Q: The target is nucleoside triphosphate pyrophosphatase from Bacteria candidate phyla: MPKIILASQSKQRLNLVKTLNLPIEILPADIDEQAVLFFDQYDKAEKIALAKAQKVAETENDAIIIAADTFCYLQGKILEKPKTLDEAREMLHFQSGQKIEVLTGYAFLNTKTNLSKSGCEKILVEMRRLSEAEIERYVNTEPVLTWSAAFSPAYDSGMALIKNIKGNLTAFTHGLPIDLLVNFLEPVR

The starting minibinder is: QELPEIFIKVILDDFSVEGKQKALKKVYKELKKLGEDFILYTTLIDKKNPKKTEPVRYRHYPDR

Co-folded model of the target and the binder:
Amino acid sequence: MPKIILASQSKQRLNLVKTLNLPIEILPADIDEQAVLFFDQYDKAEKIALAKAQKVAETENDAIIIAADTFCYLQGKILEKPKTLDEAREMLHFQSGQKIEVLTGYAFLNTKTNLSKSGCEKILVEMRRLSEAEIERYVNTEPVLTWSAAFSPAYDSGMALIKNIKGNLTAFTHGLPIDLLVNFLEPVR
Amino acid sequence: QELPEIFIKVILDDFSVEGKQKALKKVYKELKKLGEDFILYTTLIDKKNPKKTEPVRYRHYPDR
């Protein structure tokens, strides 16, 4: 059984990978994400995940490396954390009634065999049409400045903003497509 | 089922991350008009130091 390394500080990704009941090491990748070149938003997610995996691979000869990168995308914009409550309101209005893209880039690398699998999982999140009153209640009762896109489905009130989801479940909930990871690990288990 | 491979060299005055990123977006925008799947190999070349190159690969699928 090769060493398995999660190249991420994400608690959600670690909690998910732990469910495989395999020894997991954490070694966050030290890359400059701003320097990663890409052609479009899907390529960006994949290339950042690849860069993270490749960085960790530089020091690991017999390991399986798991890397990922997740962000929200709507109408040409990556939705970062709002800096003010007014920005949070604007962000929620922007997303109201829209289909937003949650993009999870992933990269799995076996450094002994040089086998790899990478890509981008696109999750379409259909937002409910949010009333002005609903947005005001959410902004005033939730820590919206702590979340990219000004909301989080991981907290109960955030789930109520969503009408429908299409795509890979754990790529959305945990930022890692566990089904693809299991398939990549199966030959060595 | 092989995809067509397209090789492009781009000579840049501005070899900063921003300059390189702008060039890739321009190349992708023009090639996307072909309406077909392809593998793109772009080599970015610093006009001020032509030995300094940066290869960037992209695989285009219509369903992305």
């Amino acid at each position: 059984m090769p060493k398995i390394i999660l190249a991420s500080q994400s608690k959600q990704r670690l909690n998910l990978v732990k469910t495989l009941n395999l020894p997991i090491e954490i070694l966050p990748a030290d890359i400059d994400e701003q320097a990663v070149l890409f052609f479009d938003q899907y390529d960006k997610a994949e290339k950042i995940a690849l860069a993270k995996a490749q960085k960790v691979a530089e020091t690991e000869n017999d390991a399986i490396i798991i890397a990922a990168d997740t962000f929200c995308y709507l109408q040409g914009k990556i939705l970062e954390k709002p800096k003010t409550l007014d920005e949070a309101r604007e962000m929620l209005h922007f997303q109201s009634g829209q289909k937003i893209e949650v993009l999870t880039g992933y990269a799995f690398l076996n450094t002994k065999t040089n086998l790899s699998k990478s890509g981008c999982e696109k999750i379409l999140v259909e937002m409910r049409r949010l009333s002005e009153a609903e947005i005001e209640r959410y902004v005033n009762t939730e820590p919206v400045l702590t979340w990219s896109a000004a909301f989080s489905p991981a907290y109960d009130s955030g789930m109520a903003l969503i009408k429908n989801i299409k795509g890979n479940l754990t790529a959305f909930t945990h930022g890692l497509p566990i089904d693809l990871l299991v398939n990549f690990l199966e030959p060595v288990r | 089922q092989e995809l067509p491979e397209i090789f492009i060299k781009v000579i840049l005055d501005d070899f900063s991350v921003e300059g390189k990123q702008k060039a890739l977006k321009k190349v992708y925008k023009e090639l996307k008009k072909l309406g077909e799947d392809f593998i793109l190999y772009t080599t970015l070349i610093d006009k001020k130091n032509p030995k300094k190159t940066e290869p960037v690969r992209y695989r285009h699928y219509p369903d992305r």

A: All structures and binding outcomes here come from computation, not experiment.

Q: Is the binder variant Leu24Arg/Leu40Val predicted to favour binding or disfavour it?

A: It strongly disfavours it, leaving no reliable pose. In the starting binder, Leu24 on the helix rests against target Leu37 and Phe39, and Leu40 on the second strand also meets Phe39. A charge and a shorter side chain probably suit this greasy patch poorly.

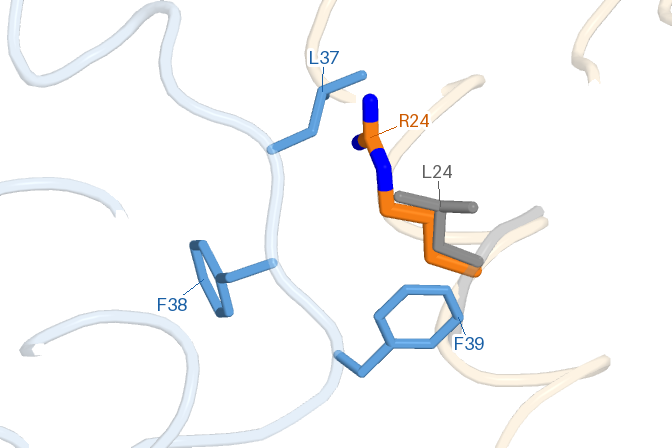
Leu24Arg is overlaid on the earlier pose, with the old side chain gray, the new one orange, and target Leu37, Phe38 and Phe39 blue. Here and below, any dashes link polar atoms that lie close in one sampled model; some don't hold up in repeat predictions, and the text doesn't count them.

Q: How would you classify the predicted effect of Leu24Asn/Lys25Leu on affinity: enhancing, neutral or detrimental?

A: Severely detrimental, with no dependable placement. Binder Lys25 only grazes target Phe38 to begin with, so the likelier cause is putting polar asparagine where Leu24 covers target Leu37 and Phe39.

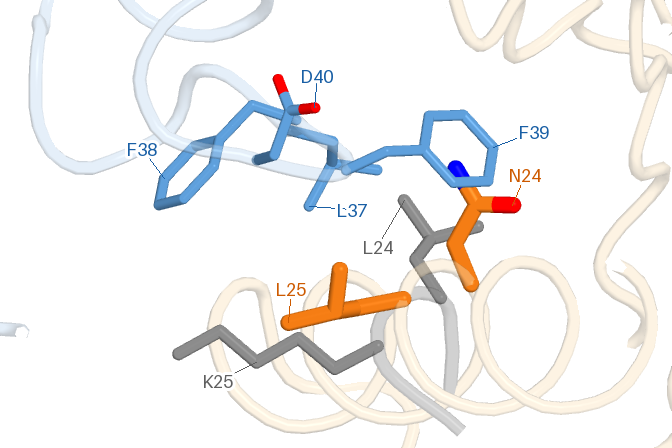
Leu24Asn/Lys25Leu is overlaid on the earlier pose beside target Leu37, Phe38, Phe39 and Asp40.

Q: Does Tyr28Gln/Leu44Gly compromise recognition of the target?

A: Yes, predicted recognition suffers badly, and the pose is uncertain. Tyr28 on the binder's helix lies against target Phe39 and Asp40 and hydrogen-bonds to Asp40, while binder Leu44 just brushes target Leu37. Glutamine lacks the ring, and glycine may loosen the second strand.

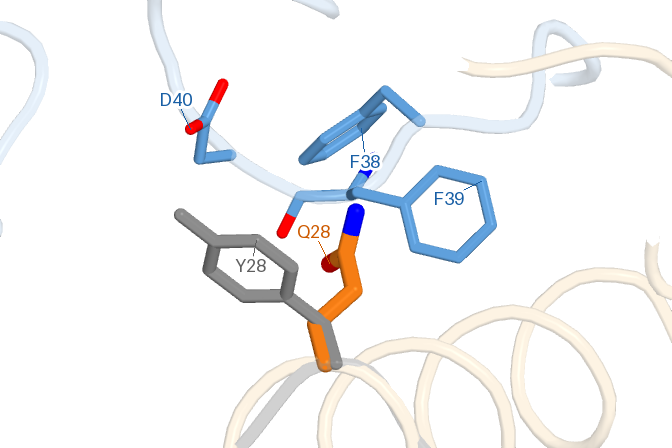
Tyr28Gln is overlaid on the earlier pose near target Phe38, Phe39 and Asp40.

Q: Might Tyr28Leu/Leu44Phe be expected to bind more poorly?

A: Yes, far poorer binding is expected, with no convincing complex. Leucine keeps binder position 28 hydrophobic but cannot hydrogen-bond to target Asp40. The added bulk at binder position 44 may also contribute.

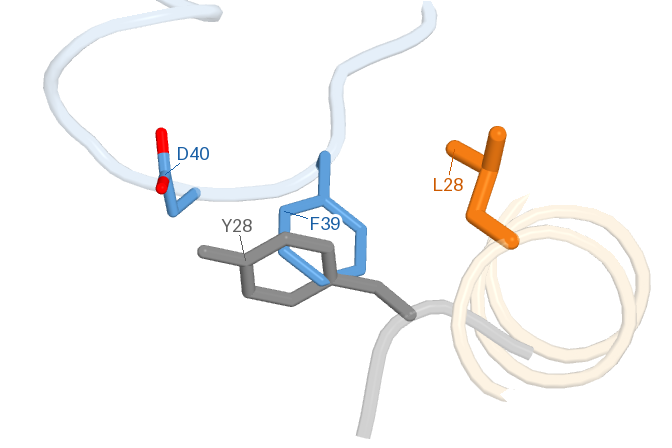
Tyr28Leu is shown with target Phe39 and Asp40.

Q: Does Val17Ala/Tyr28Phe favour binding or disfavour it?

A: It heavily disfavours predicted binding, and no clear pose emerges. Phenylalanine keeps the ring but lacks the hydroxyl that bonds to target Asp40. That hydroxyl may matter, though alanine also trims Val17, the binder helix's contact with target Ala35.

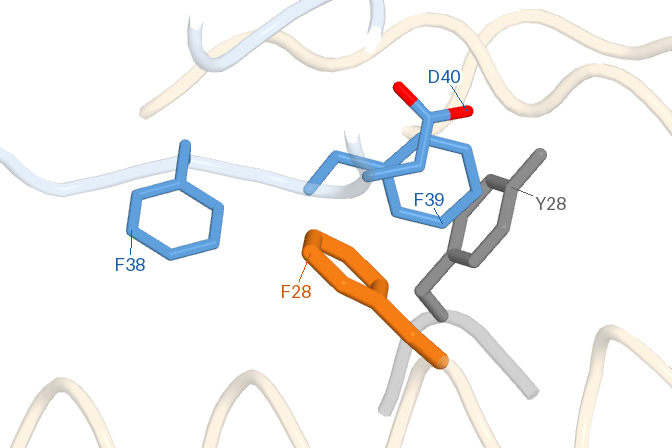
Tyr28Phe is shown with target Phe38, Phe39 and Asp40.

Q: Is Leu24Val/Tyr58Val enhancing, neutral or detrimental for modelled affinity?

A: Detrimental, without a trustworthy pose. Tyr58 on the binder's third strand contacts target Phe39, Asp40 and Asp43, and hydrogen-bonds to Asp40. Valine cannot supply that bond and may be too short at either position.

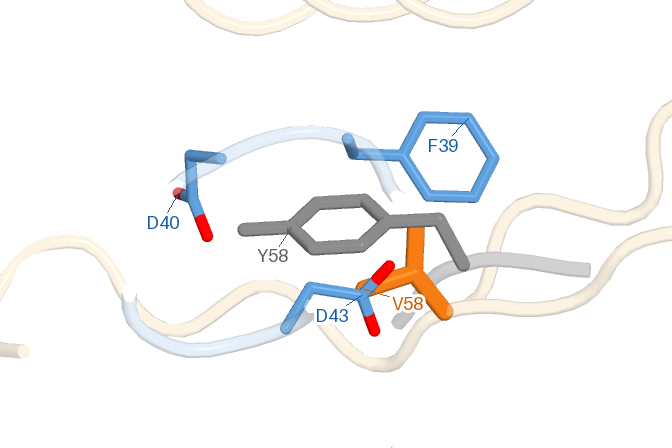
Tyr58Val appears beside target Phe39, Asp40 and Asp43.

Q: Does Val17Ile/Glu54Leu compromise recognition?

A: Yes, predicted recognition is weaker and the placement unclear. Isoleucine enlarges the side chain facing target Ala35, while leucine removes a third-strand charge that only skims target Leu37. These contacts do not reveal which mutation hurts.

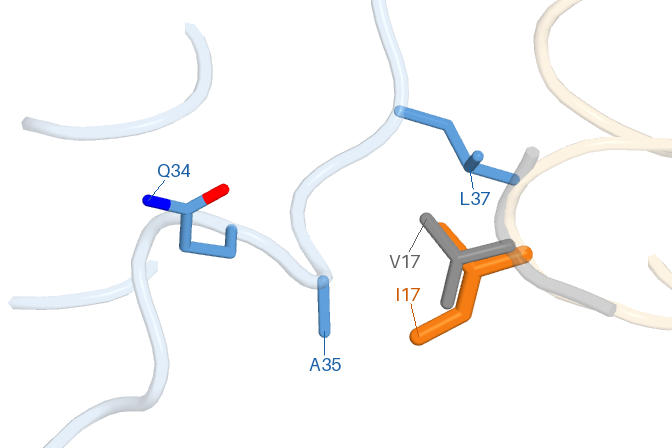
Val17Ile appears beside target Gln34, Ala35 and Leu37.

Q: Might Lys9Phe/Thr42Val bind more poorly?

A: No, it is predicted to bind better and replaces the starting design as the current lead. Thr42 on the binder's second strand hardly reaches target Phe39, whereas valine settles against it. Exchanging a hydroxyl for a methyl plausibly suits that ring. Binder position 9, on the first strand, has no lasting target contact either way, though an indirect contribution is possible.

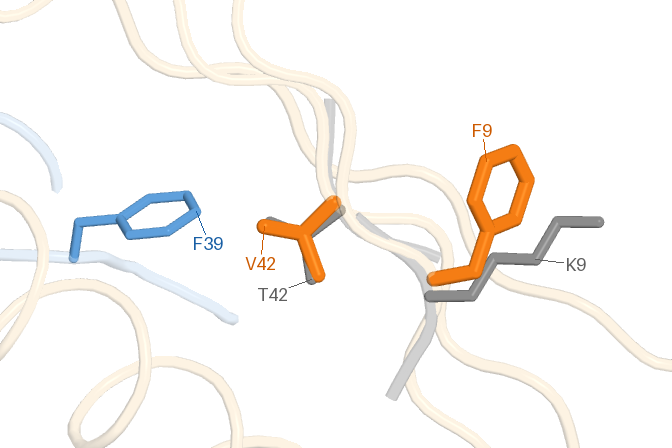
Lys9Phe/Thr42Val is shown with target Phe39.

Q: Does adding Val17Ile/Pro55Thr favour binding or disfavour it?

A: It favours predicted binding, and both mutations join the current lead. Binder Ile17 still meets target Ala35, and position 55 makes no steady contact before or after. Target Leu37 now touches binder Val56 instead of Glu54, so removing proline may let the third strand adjust. Ile17 appears in both a losing and a winning variant, leaving its own effect unclear.

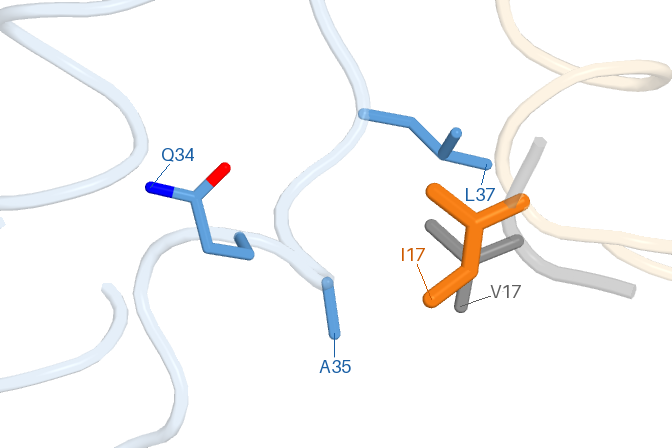
Val17Ile is shown with target Gln34, Ala35 and Leu37.

Q: How would you classify the effect of Lys20Trp/Leu24Lys on computed affinity?

A: Severely detrimental relative to the current lead, with no reliable pose. Lys20 on the binder's helix lies along target Leu37, where tryptophan may be too bulky. Lysine at binder position 24 again brings a charge to the hydrophobic patch.

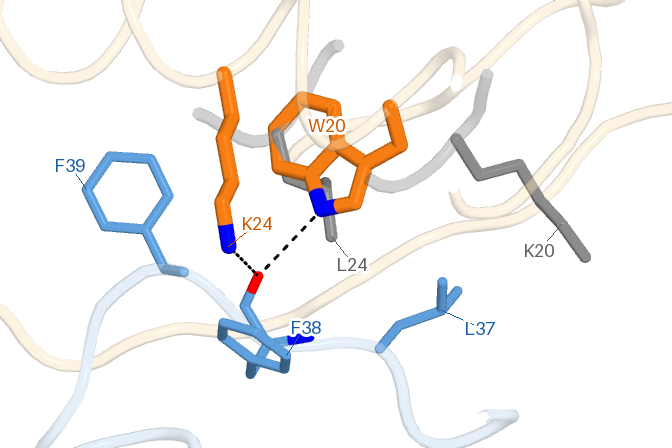
Lys20Trp/Leu24Lys appears beside target Leu37, Phe38 and Phe39.

Q: Does Tyr28Ser/Arg64Glu compromise recognition?

A: Yes, predicted recognition declines. Binder Ser28 touches target Phe39 and hydrogen-bonds to its backbone, but loses tyrosine's contacts with target Asp40. Binder Tyr58 also stops packing against Asp40. At the binder's tail, glutamate gives up arginine's contact with target Tyr42, so either mutation could be responsible.

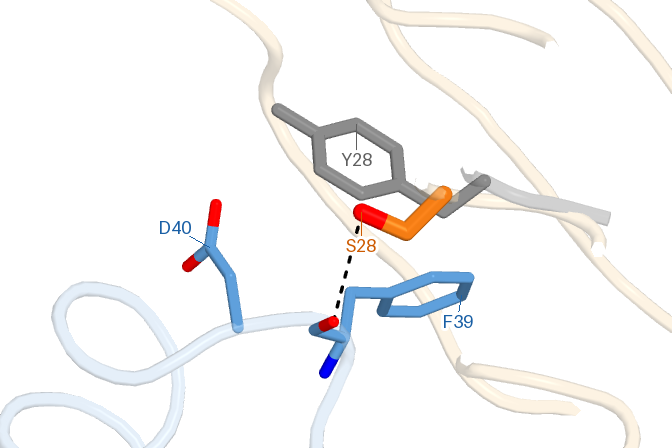
Tyr28Ser is shown with target Phe39 and Asp40.

Q: Might Ile17Phe/Leu40Arg be expected to bind more poorly?

A: Yes, much poorer binding is expected. Binder Phe17 spreads across target Gln34, Ala35, Val36 and Leu37. Binder Glu54 regains target Leu37, while binder Arg59 and Tyr61 form a salt bridge and a hydrogen bond, respectively, with target Glu46. However, binder position 40 loses target Phe39, and binder Tyr58 loses target Asp40 and Asp43. The new contacts apparently cannot make up for these central ones.

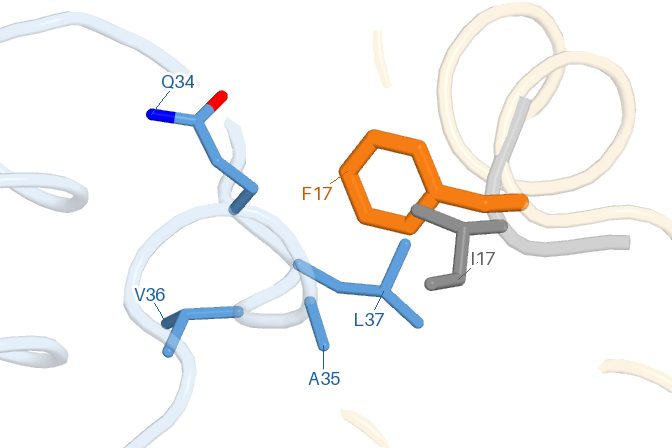
Ile17Phe appears beside target Gln34, Ala35, Val36 and Leu37.

Q: Does Leu44Phe/Arg57His favour binding or disfavour it?

A: It disfavours predicted binding. Binder position 44 still only brushes target Leu37, and position 57 on the third strand still hydrogen-bonds through its backbone to target Lys47. The contacts do not explain the decline.

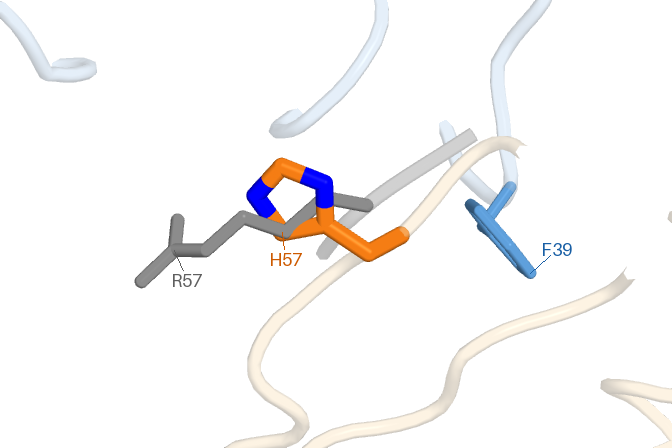
Arg57His is shown with target Phe39.

Q: Is Leu24Tyr/Lys25Leu enhancing, neutral or detrimental for predicted affinity?

A: Severely detrimental, with no settled pose. In the current lead, Lys25 rests on target Phe38, and Leu24 on target Leu37 and Phe39. Tyrosine may be too large for leucine's place, though the loss of Lys25 could matter too.

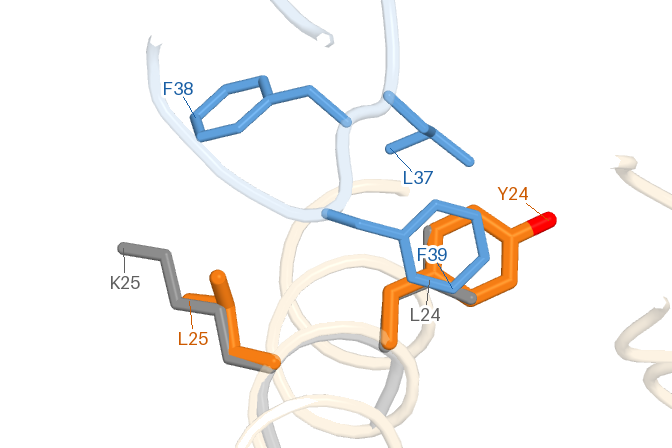
Leu24Tyr/Lys25Leu appears beside target Leu37, Phe38 and Phe39.

Q: Might Ile17Val/Arg57Ser bind more poorly?

A: No, better binding is expected, and this variant becomes the current lead. The binder's restored Val17 keeps its contact with target Ala35, and Ser57 keeps the backbone hydrogen bond to target Lys47. These unchanged contacts leave the gain unexplained, and neither mutation can be credited alone.

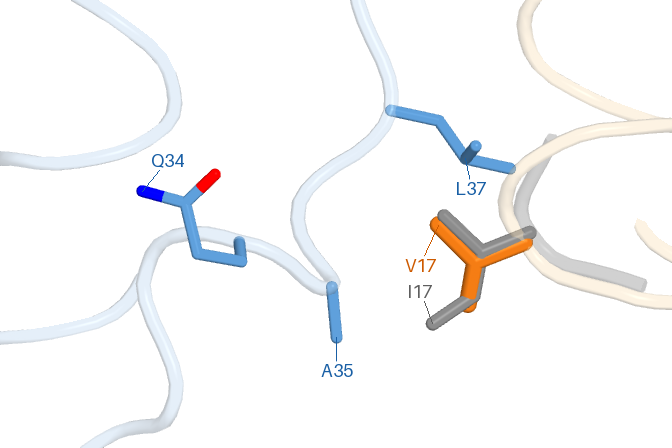
Ile17Val is shown with target Gln34, Ala35 and Leu37.

Q: Which design is best overall?

A: This last variant, which is predicted to bind far better than the start and has a confidently modelled interface. It carries Lys9Phe/Thr42Val/Pro55Thr/Arg57Ser, and its sequence is: QELPEIFIFVILDDFSVEGKQKALKKVYKELKKLGEDFILYVTLIDKKNPKKTETVSYRHYPDR

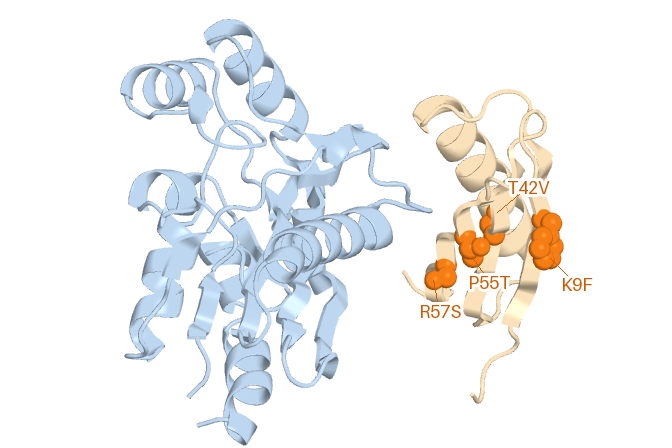
The final complex shows the target in pale blue and the binder in pale orange, with side chains that differ from the start as orange spheres.

Q: What does this target want from a binder?

A: The predictions favour a fitted hydrophobic surface around the target's loop residues Leu37 and Phe39, supplied by binder Leu24, Leu40, Val42 and Val56. They also favour tyrosines at binder positions 28 and 58, whose rings can cover target Phe39 while their hydroxyls bond to target Asp40.

Around this core, binder Val17 meets target Ala35, binder Lys20 lies along target Leu37, and binder Gln21 hydrogen-bonds to the backbone of target Phe38. Binder position 57 reaches target Lys47 through its own backbone, and a small serine suffices there. Binder Arg64 contacts target Tyr42 and hydrogen-bonds to the backbone of target Cys120.

The predictions argue against charged, polar, smaller or bulkier replacements for binder Leu24, against shortening or charging Leu40, and against replacing either tyrosine. Because the mutations come in pairs, these preferences at individual positions remain inferences.